Client: What surface of the target does this nanobody cover?

Consultant: The target is a WYL domain-containing protein from Enterobacterales, possibly just one domain of it. The binder covers a helix face rich in aromatic side chains, along with nearby loop and strand residues. All structures here are model-generated, and the effects on binding are predicted from them, not measured.

Client: The target sequence is: MLGSPSKRLEDLSLVQRDRLAYIDFRLYFFGEIGRPDLIERFGVAPAGATRDLALYREIVPHNITFDGSNKIYRIGQAFSPLF

The starting binder is: QVQLQESGGGLVAAGGSLRLSCAASGNISSIRLMGWYRQAPGKERELVASINKYGVTIYADSVKGRFTISRDNAKNTVYLAMASLKPEDTAVYYCAAFVKPPGVYLKASTSYVDYWGQGTQVTVSS

Modelled complex:
């Protein structure tokens, strides 16, 4: 559908890949992720967490949906793990 | 503590079908993921399919389109419907349950599986 997700990953640093892999993991294992999860896990600033989630959504938009009422991201029904 | 009991393995001709079952008992409310792994002789165990508690599934590329994982929450049972079977699918199939978060990478090794079943043999004759 979109360009190859694995090709998009080749340009990321190891640290960026770890953060995106954590989004991947939390969506599948817990069904949801928010900025606090990234901040707690990696110590990133809130703006950095926002950029990580936006990048993930850009690469694999079918994996993730935003629940505006609860301000949290939830697993998409067509989820396919990046990592 | 969780117990997993597989059933449904056997001998089948190439192109045939089988349905594996895995019944979970014990502290089942703690299970977040269940899945099927397989191990061919001389090879490492590999993920075949998994399903989370929201019904979302992951499949190995080698089985996409041929295998379907599903669950029956009332029976605490997970199924693997296998169609268009090939000799390469010959392996011992293991049910796996995850209670604790595994590693960060979802495609990663079996080292983080909390509970394994005893395994059921699937043999596909050519």
């Amino acid at each position: 559908m979109l360009g190859s997700p694995s090709k998009r990953l080749e340009d990321l640093s190891l640290v960026q890949r770890d953060r995106l892999a954590y989004i991947d993991f939390r969506l599948y294992f817990f069904g949801e992720i928010g900025r606090p999860d990234l901040i707690e896990r990696f110590g990133v600033a809130p703006a950095g967490a926002t950029r990580d989630l936006a990048l993930y959504r850009e690469i694999v938009p079918h994996n993730i949906t935003f629940d505006g009422s609860n301000k949290i991201y939830r697993i998409g029904q067509a989820f396919s793990p990046l990592f | 503590q969780v117990q997993l009991q597989e059933s449904g393995g056997g001998l089948v001709a190439a192109g045939g079908s089988l349905r594996l079952s895995c019944a979970a008992s014990g502290n089942i409310s703690s299970i977040r993921l269940m899945g099927w792994y397989r191990q061919a002789p001389g090879k490492e165990r590999e993920l075949v399919a998994s399903i989370n508690k929201y019904g979302v599934t992951i499949y190995a590329d080698s089985v996409k389109g041929r295998f379907t994982i599903s669950r029956d929450n009332a029976k605490n049972t997970v199924y693997l419907a296998m169609a268009s079977l090939k000799p390469e699918d010959t392996a011992v199939y293991y049910c796996a349950a995850f209670v604790k978060p595994p590693g960060v990478y979802l495609k990663a090794s079996t080292s983080y599986v909390d509970y394994w079943g005893q395994g059921t043999q699937v043999t596909v004759s050519s």

Where do they meet?

Consultant: Numbering runs sequentially along each chain, with no antibody scheme. The binder's CDR1 lies against target Y28, F29 and F30. CDR2 surrounds Y28 with hydrogen bonds and nonpolar contacts, while CDR3 stretches from D18 across F25 to P81 and F83. Each trial is compared with the working design, the best so far.

Client: Trial 1 combines R32D, L33I and Y105S. Binder R32 rests on target F29 and F30, L33 on Y28 and F29, and Y105 hydrogen-bonds to D18 while touching A21 and F83. What happens?

Consultant: The variant ranks worse, and its position on the target is uncertain. Shortening two large side chains may remove useful contact, but the three effects cannot be separated.

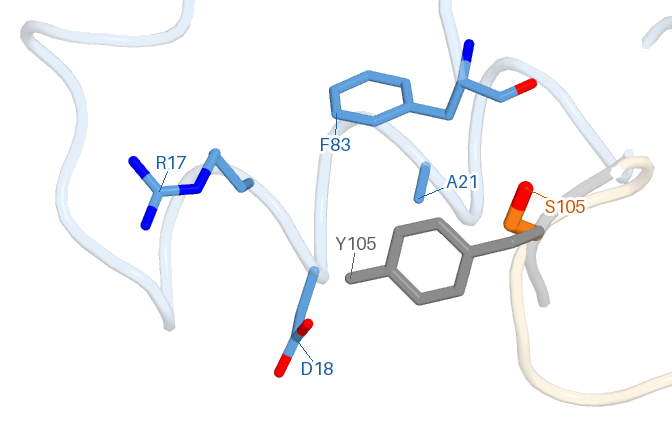
Y105S near target R17, D18, A21 and F83, with the old side chain gray, the new one orange and target residues blue. Here and below, any dashes link polar atoms that lie close in one sampled model; the description keeps to bonds found in a majority of the models.

Client: Trial 2 is Y54P in CDR2. The tyrosine hydrogen-bonds to the backbone of target F30 and lies against F30 and G31.

Consultant: The modelled interaction gets weaker, with no dependable placement. Proline has neither the ring's reach nor its hydroxyl, and may also distort the loop.

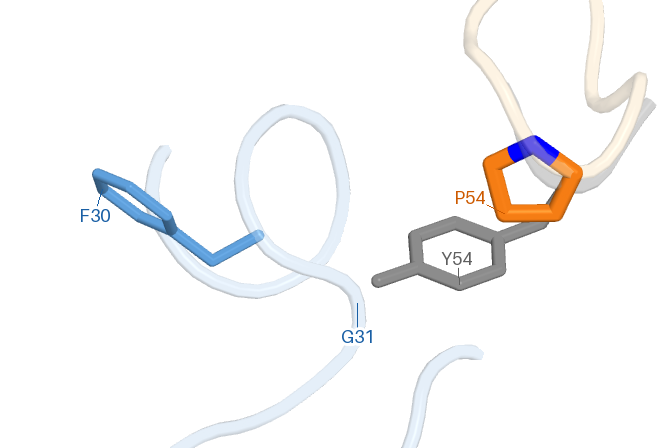
Y54P beside target F30 and G31.

Client: Trial 3 brings R32L, N52H and V56Q. R32 touches target F29 and F30, and N52 hydrogen-bonds to the Y28 backbone. V56 bonds to Y28 through its own backbone and nestles among Y28, I75 and F79.

Consultant: This is expected to be a much weaker binder, and no reliable arrangement emerges. Larger side chains at 52 and 56 could crowd Y28, though the replacement at 32 may contribute too.

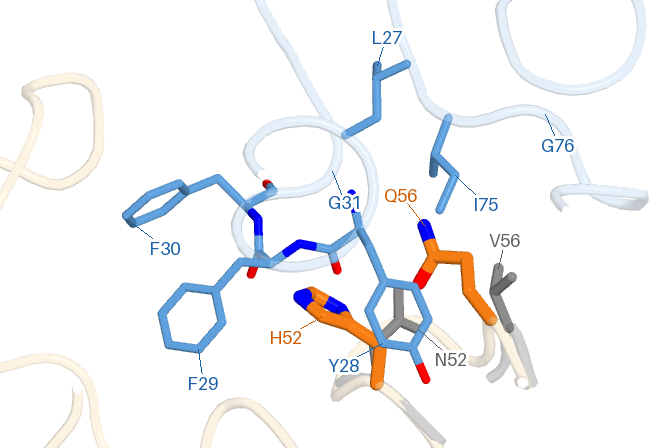
V56Q and N52H near target Y28, F29 and I75.

Client: What about trial 4, with L33F, Y54F and Y105L? The old residues touch target Y28 and F29, F30 and G31, and D18, A21 and F83, respectively.

Consultant: It ranks far worse, leaving the binding geometry unclear. Two hydrogen-bonding hydroxyls disappear while position 33 gains bulk, and any of these could be responsible.

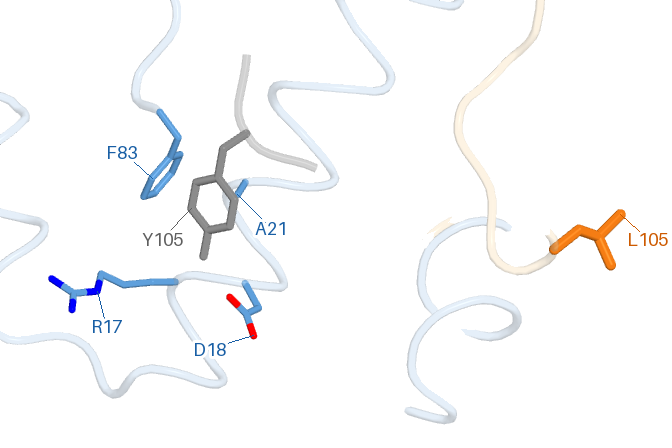
Y105L near target D18, A21 and F83.

Client: Trial 5 is I58Y, where the CDR2 isoleucine sits against target Y28 and P81.

Consultant: The modelled interaction gets much weaker, without a trustworthy pose. The space probably suits a compact aliphatic side chain better than a long aromatic one.

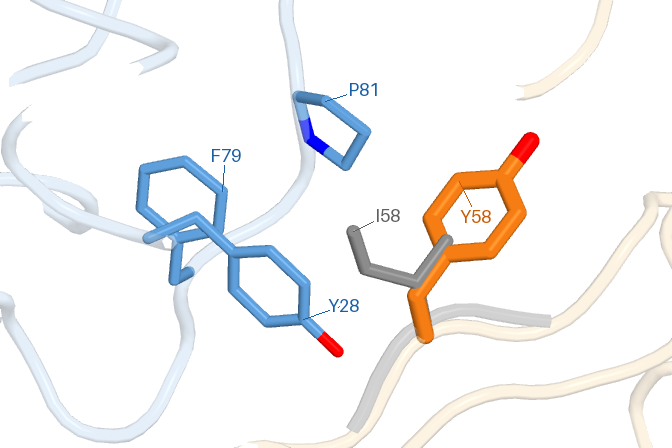
I58Y beside target Y28, F79 and P81.

Client: Trial 6 is A108L in CDR3. The alanine has no consistent contact with the target.

Consultant: This one ranks better and becomes the working design. The leucine makes no consistent contact at this stage either. Binder V104 trades target A21 for R41, Y105 leaves F83, and K107 loses its backbone hydrogen bond with F83. These shifts don't explain the gain, though leucine may help shape the loop.

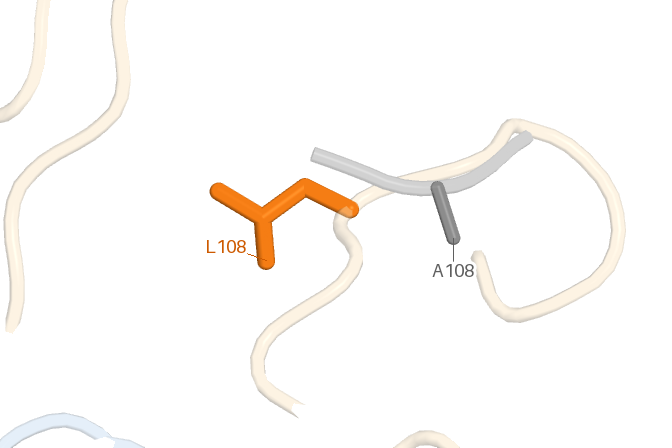
A108L, with no target residue close enough to be drawn.

Client: Trial 7 adds L33V, G103S and Y105K. L33 lies on target Y28 and F29, G103 grazes F25, and Y105 hydrogen-bonds to D18 and touches A21.

Consultant: The result is expected to be a stronger binder, so all three are carried forward. V33 and S103 keep their predecessors' contacts, while K105 forms a salt bridge with D18 and still touches A21. Binder V56 gains target Q77, and the backbone of S50 loses its bond to Y28. Pairing lysine with an acid is a plausible benefit, but it is not isolated here.

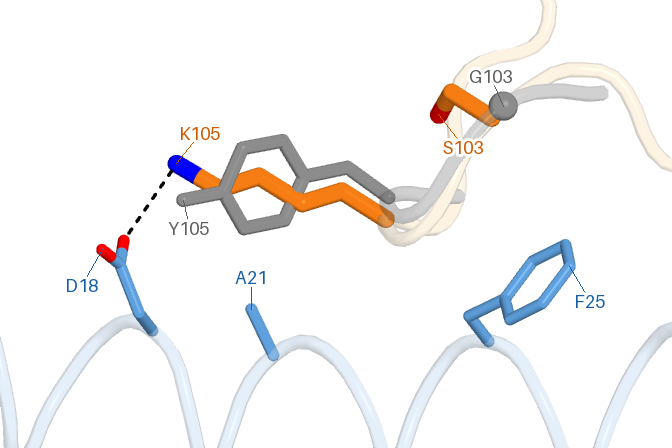
Y105K and G103S near target D18, A21 and F25.

Client: Trial 8 is Y54K. The tyrosine still bonds to the target's F30 backbone and now touches I75 as well as F30 and G31.

Consultant: It ranks far worse, and the binder cannot be placed with confidence. A flexible, charged chain seems a poor substitute for a flat ring on this largely nonpolar patch.

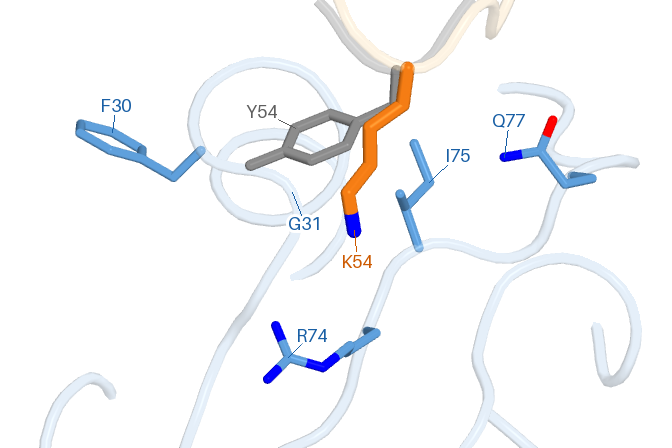
Y54K near target F30, G31 and I75.

Client: And V56R in trial 9? The valine is surrounded by target Y28, I75, Q77 and F79.

Consultant: A much weaker binder is expected, with no settled pose. Arginine probably brings too much length and charge into a confined space.

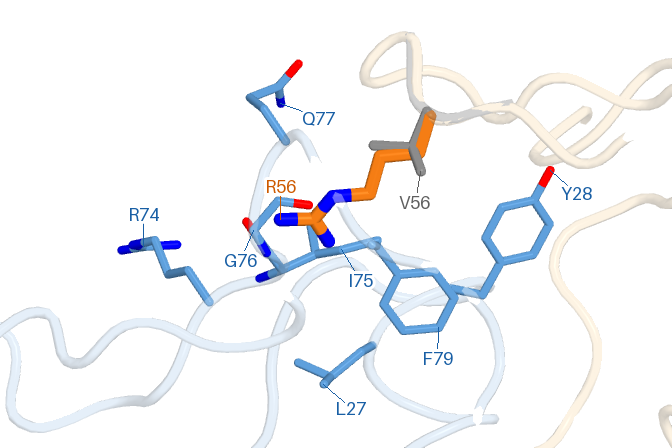
V56R among target Y28, I75, Q77 and F79.

Client: Trial 10 is R32I alone, replacing the CDR1 arginine that lies on target F29 and F30.

Consultant: The modelled interaction gets far weaker, and the docking is uncertain. Arginine can lay its long chain and flat, charged tip against aromatic rings. Isoleucine, like the aspartate and leucine tried earlier, may lack that reach.

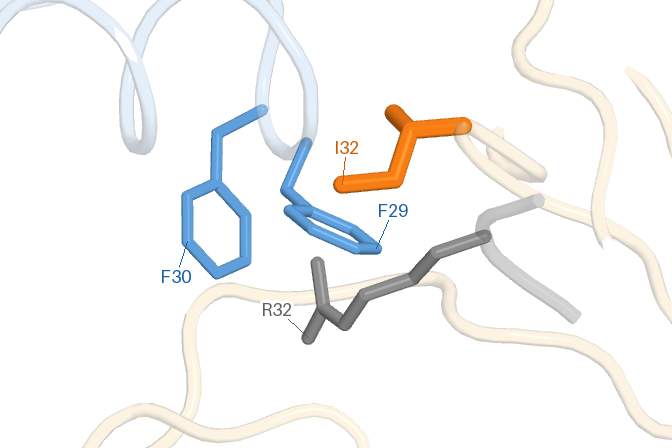
R32I beside target F29 and F30.

Client: Trial 11 is N52E. The asparagine touches target Y28 and hydrogen-bonds to its backbone.

Consultant: The variant ranks much worse and has no reliable placement. Asparagine's amide can donate a hydrogen bond to a backbone carbonyl, whereas charged glutamate cannot, which may account for the loss.

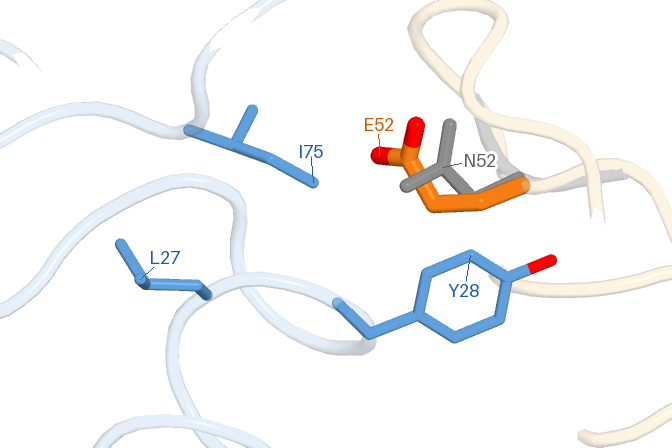
N52E near target L27, Y28 and I75.

Client: Trial 12 is P102F, at a CDR3 proline resting on target F25 and F29.

Consultant: It ranks about the same, so the working design keeps proline. The phenylalanine makes no lasting target contact, which suggests that the proline's contacts are dispensable or compensated for.

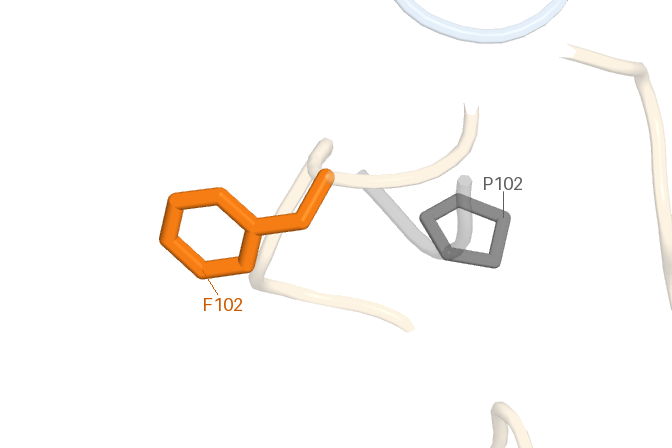
P102F, with no target residue near enough to be drawn.

Client: Trial 13 is N52S, again at the asparagine bonded to the target's Y28 backbone.

Consultant: This is expected to be a far weaker binder, with its orientation unresolved. Serine can donate a hydrogen bond but is shorter, so exact reach probably matters as well as polarity.

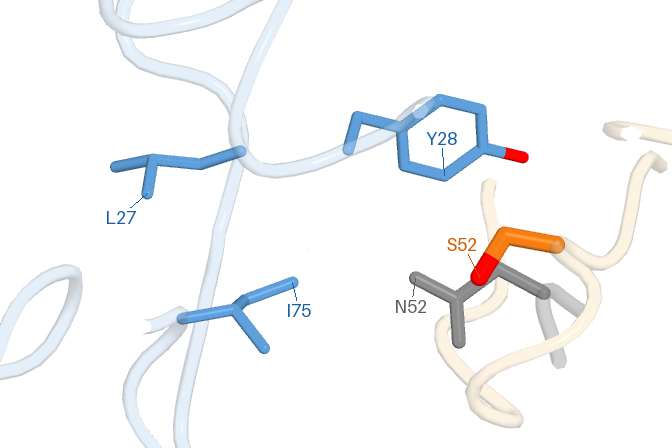
N52S near target L27, Y28 and I75.

Client: Trial 14 is V104P in CDR3, where valine touches target Y22 and R41.

Consultant: The modelled interaction gets much stronger, and the proline joins the working design. It keeps both contacts, while neighboring S103 now sits properly against target F25. Proline restricts the backbone, so it may hold the loop in a shape that fits the helix.

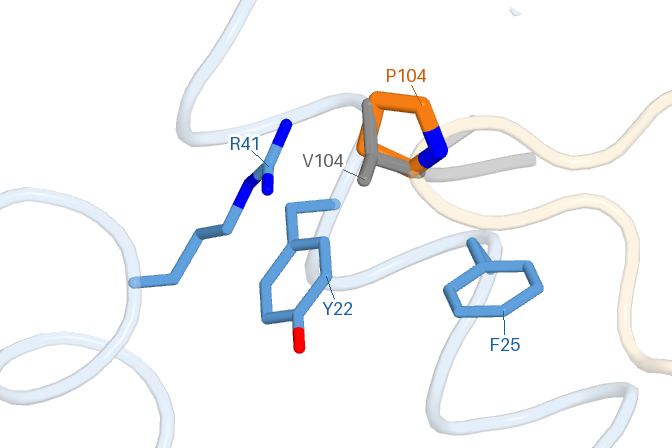
V104P near target Y22, F25 and R41.

Client: Trial 15 is V33Q. The valine lies against target Y28 and F29.

Consultant: It ranks far worse, with no convincing pose. A polar amide is probably ill suited to these rings. Leucine and valine both fit here, though the combinations containing isoleucine or phenylalanine ranked worse, so nonpolar character may not be sufficient.

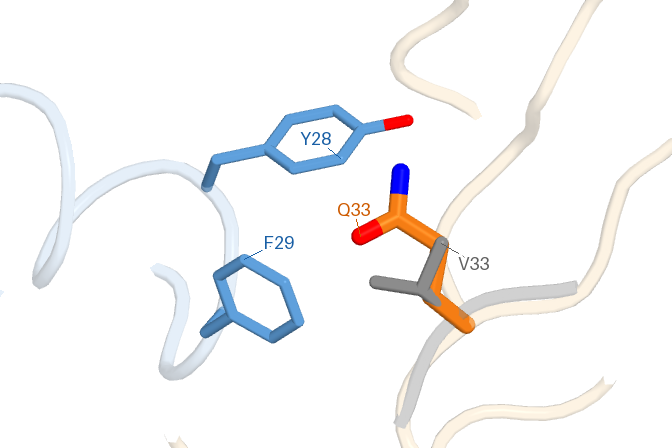
V33Q beside target Y28 and F29.

Client: Trial 16 is V56L, at the valine enclosed by target Y28, I75, Q77 and F79.

Consultant: Expect a much weaker binder, whose placement is doubtful. Leucine is just as nonpolar, so size or branching seems to matter. Glutamine and arginine are also longer than valine.

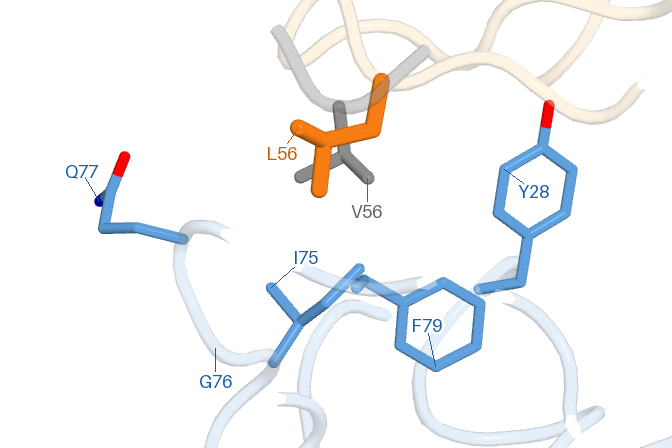
V56L among target Y28, I75, Q77 and F79.

Client: Trial 17 is N52I. How does it fare in place of the asparagine bonded to target Y28?

Consultant: The modelled interaction gets much weaker. The binder adopts a different pose, with I52 against target F25. Losing the side-chain hydrogen bond may remove an anchor for the original orientation.

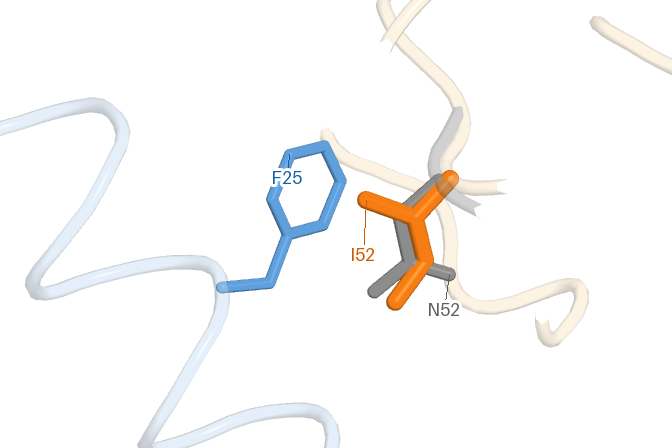
N52I with target F25.

Client: Trial 18 combines N52R, F98V and S103T. N52 bonds to target Y28, while in CDR3, F98 touches F29 and S103 touches F25.

Consultant: The combination ranks far worse and yields no dependable complex. Given the single replacements at 52, N52R is a likely contributor, but the other two cannot be judged separately.

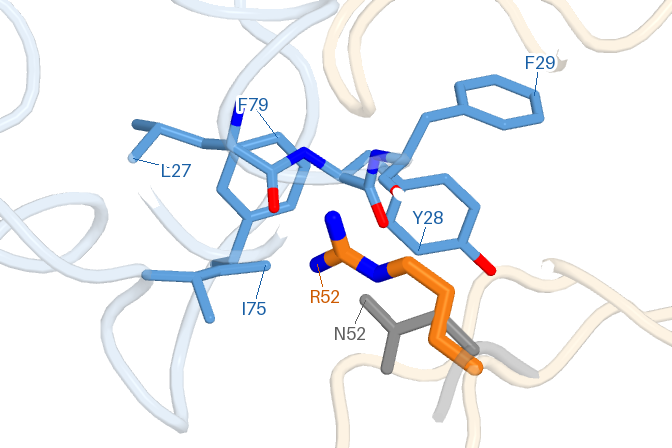
N52R near target Y28, F29, I75 and F79.

Client: Trial 19 brings S50Q, Y54F and S103R. S50 hydrogen-bonds to target Y28, and S103 rests on F25. Y54 touches F30, G31 and I75, bonds to the F30 backbone, and bonds through its own backbone to Q77.

Consultant: It is expected to be a weaker binder. Q50 keeps a bond to Y28 and leans against it, but R103 only brushes F25, which P104 now touches. F54 retains G31 and I75 while losing F30 and both hydrogen bonds. Binder I51 loses its backbone bond to Y28, and V56 loses I75 and Q77. The missing hydroxyl may loosen CDR2, though the other replacements could share the blame.

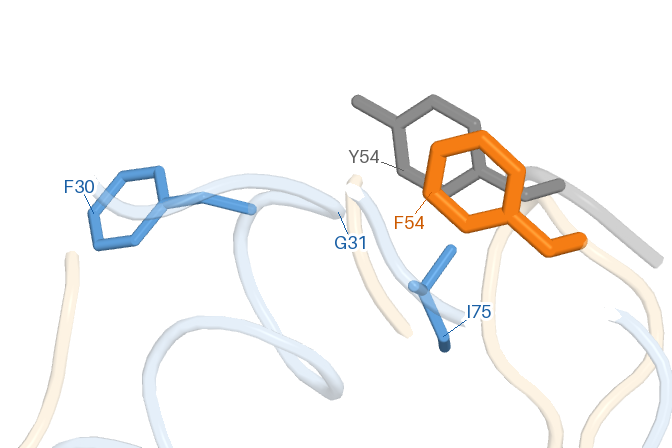
Y54F beside target F30, G31 and I75.

Client: Which design is best overall?

Consultant: The one from trial 14, carrying L33V, G103S, V104P, Y105K and A108L. It ranks far better than the start, and its interface is predicted with confidence. In this model, L108 also reaches target F29.

Its sequence is: QVQLQESGGGLVAAGGSLRLSCAASGNISSIRVMGWYRQAPGKERELVASINKYGVTIYADSVKGRFTISRDNAKNTVYLAMASLKPEDTAVYYCAAFVKPPSPKLKLSTSYVDYWGQGTQVTVSS

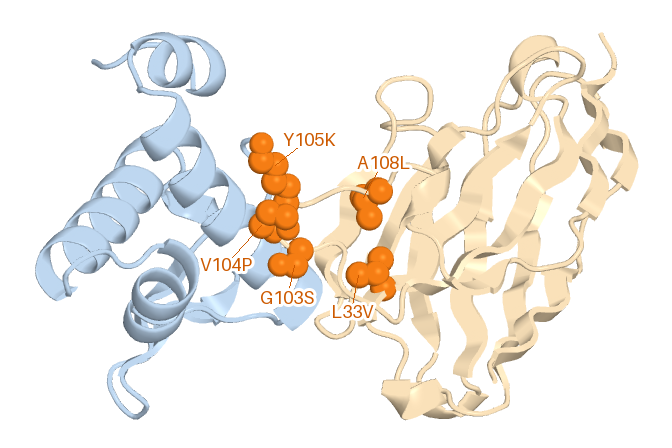
The final complex, with the target pale blue, the binder pale orange and side chains that differ from the start as orange spheres.

Client: So what does this target want from a binder?

Consultant: The predictions favor a close fit around target Y28. Binder S50, N52 and the backbones of I51 and V56 supply hydrogen bonds, while V33, V56, I58 and L106 provide nonpolar contact. Position 52 appears to need asparagine's short amide, and 56 and 58 compact, branched side chains. Beside target F30, they favor a long arginine at 32 and tyrosine at 54.

In CDR3, they favor proline at 104 against target Y22 and R41, and leucine at 108. Lysine at 105, facing D18, and serine at 103 belong to a favorable combination, while 102 shows some tolerance. They argue against extra bulk at 56 or 58, a polar amide at 33, and replacing R32, N52 or Y54.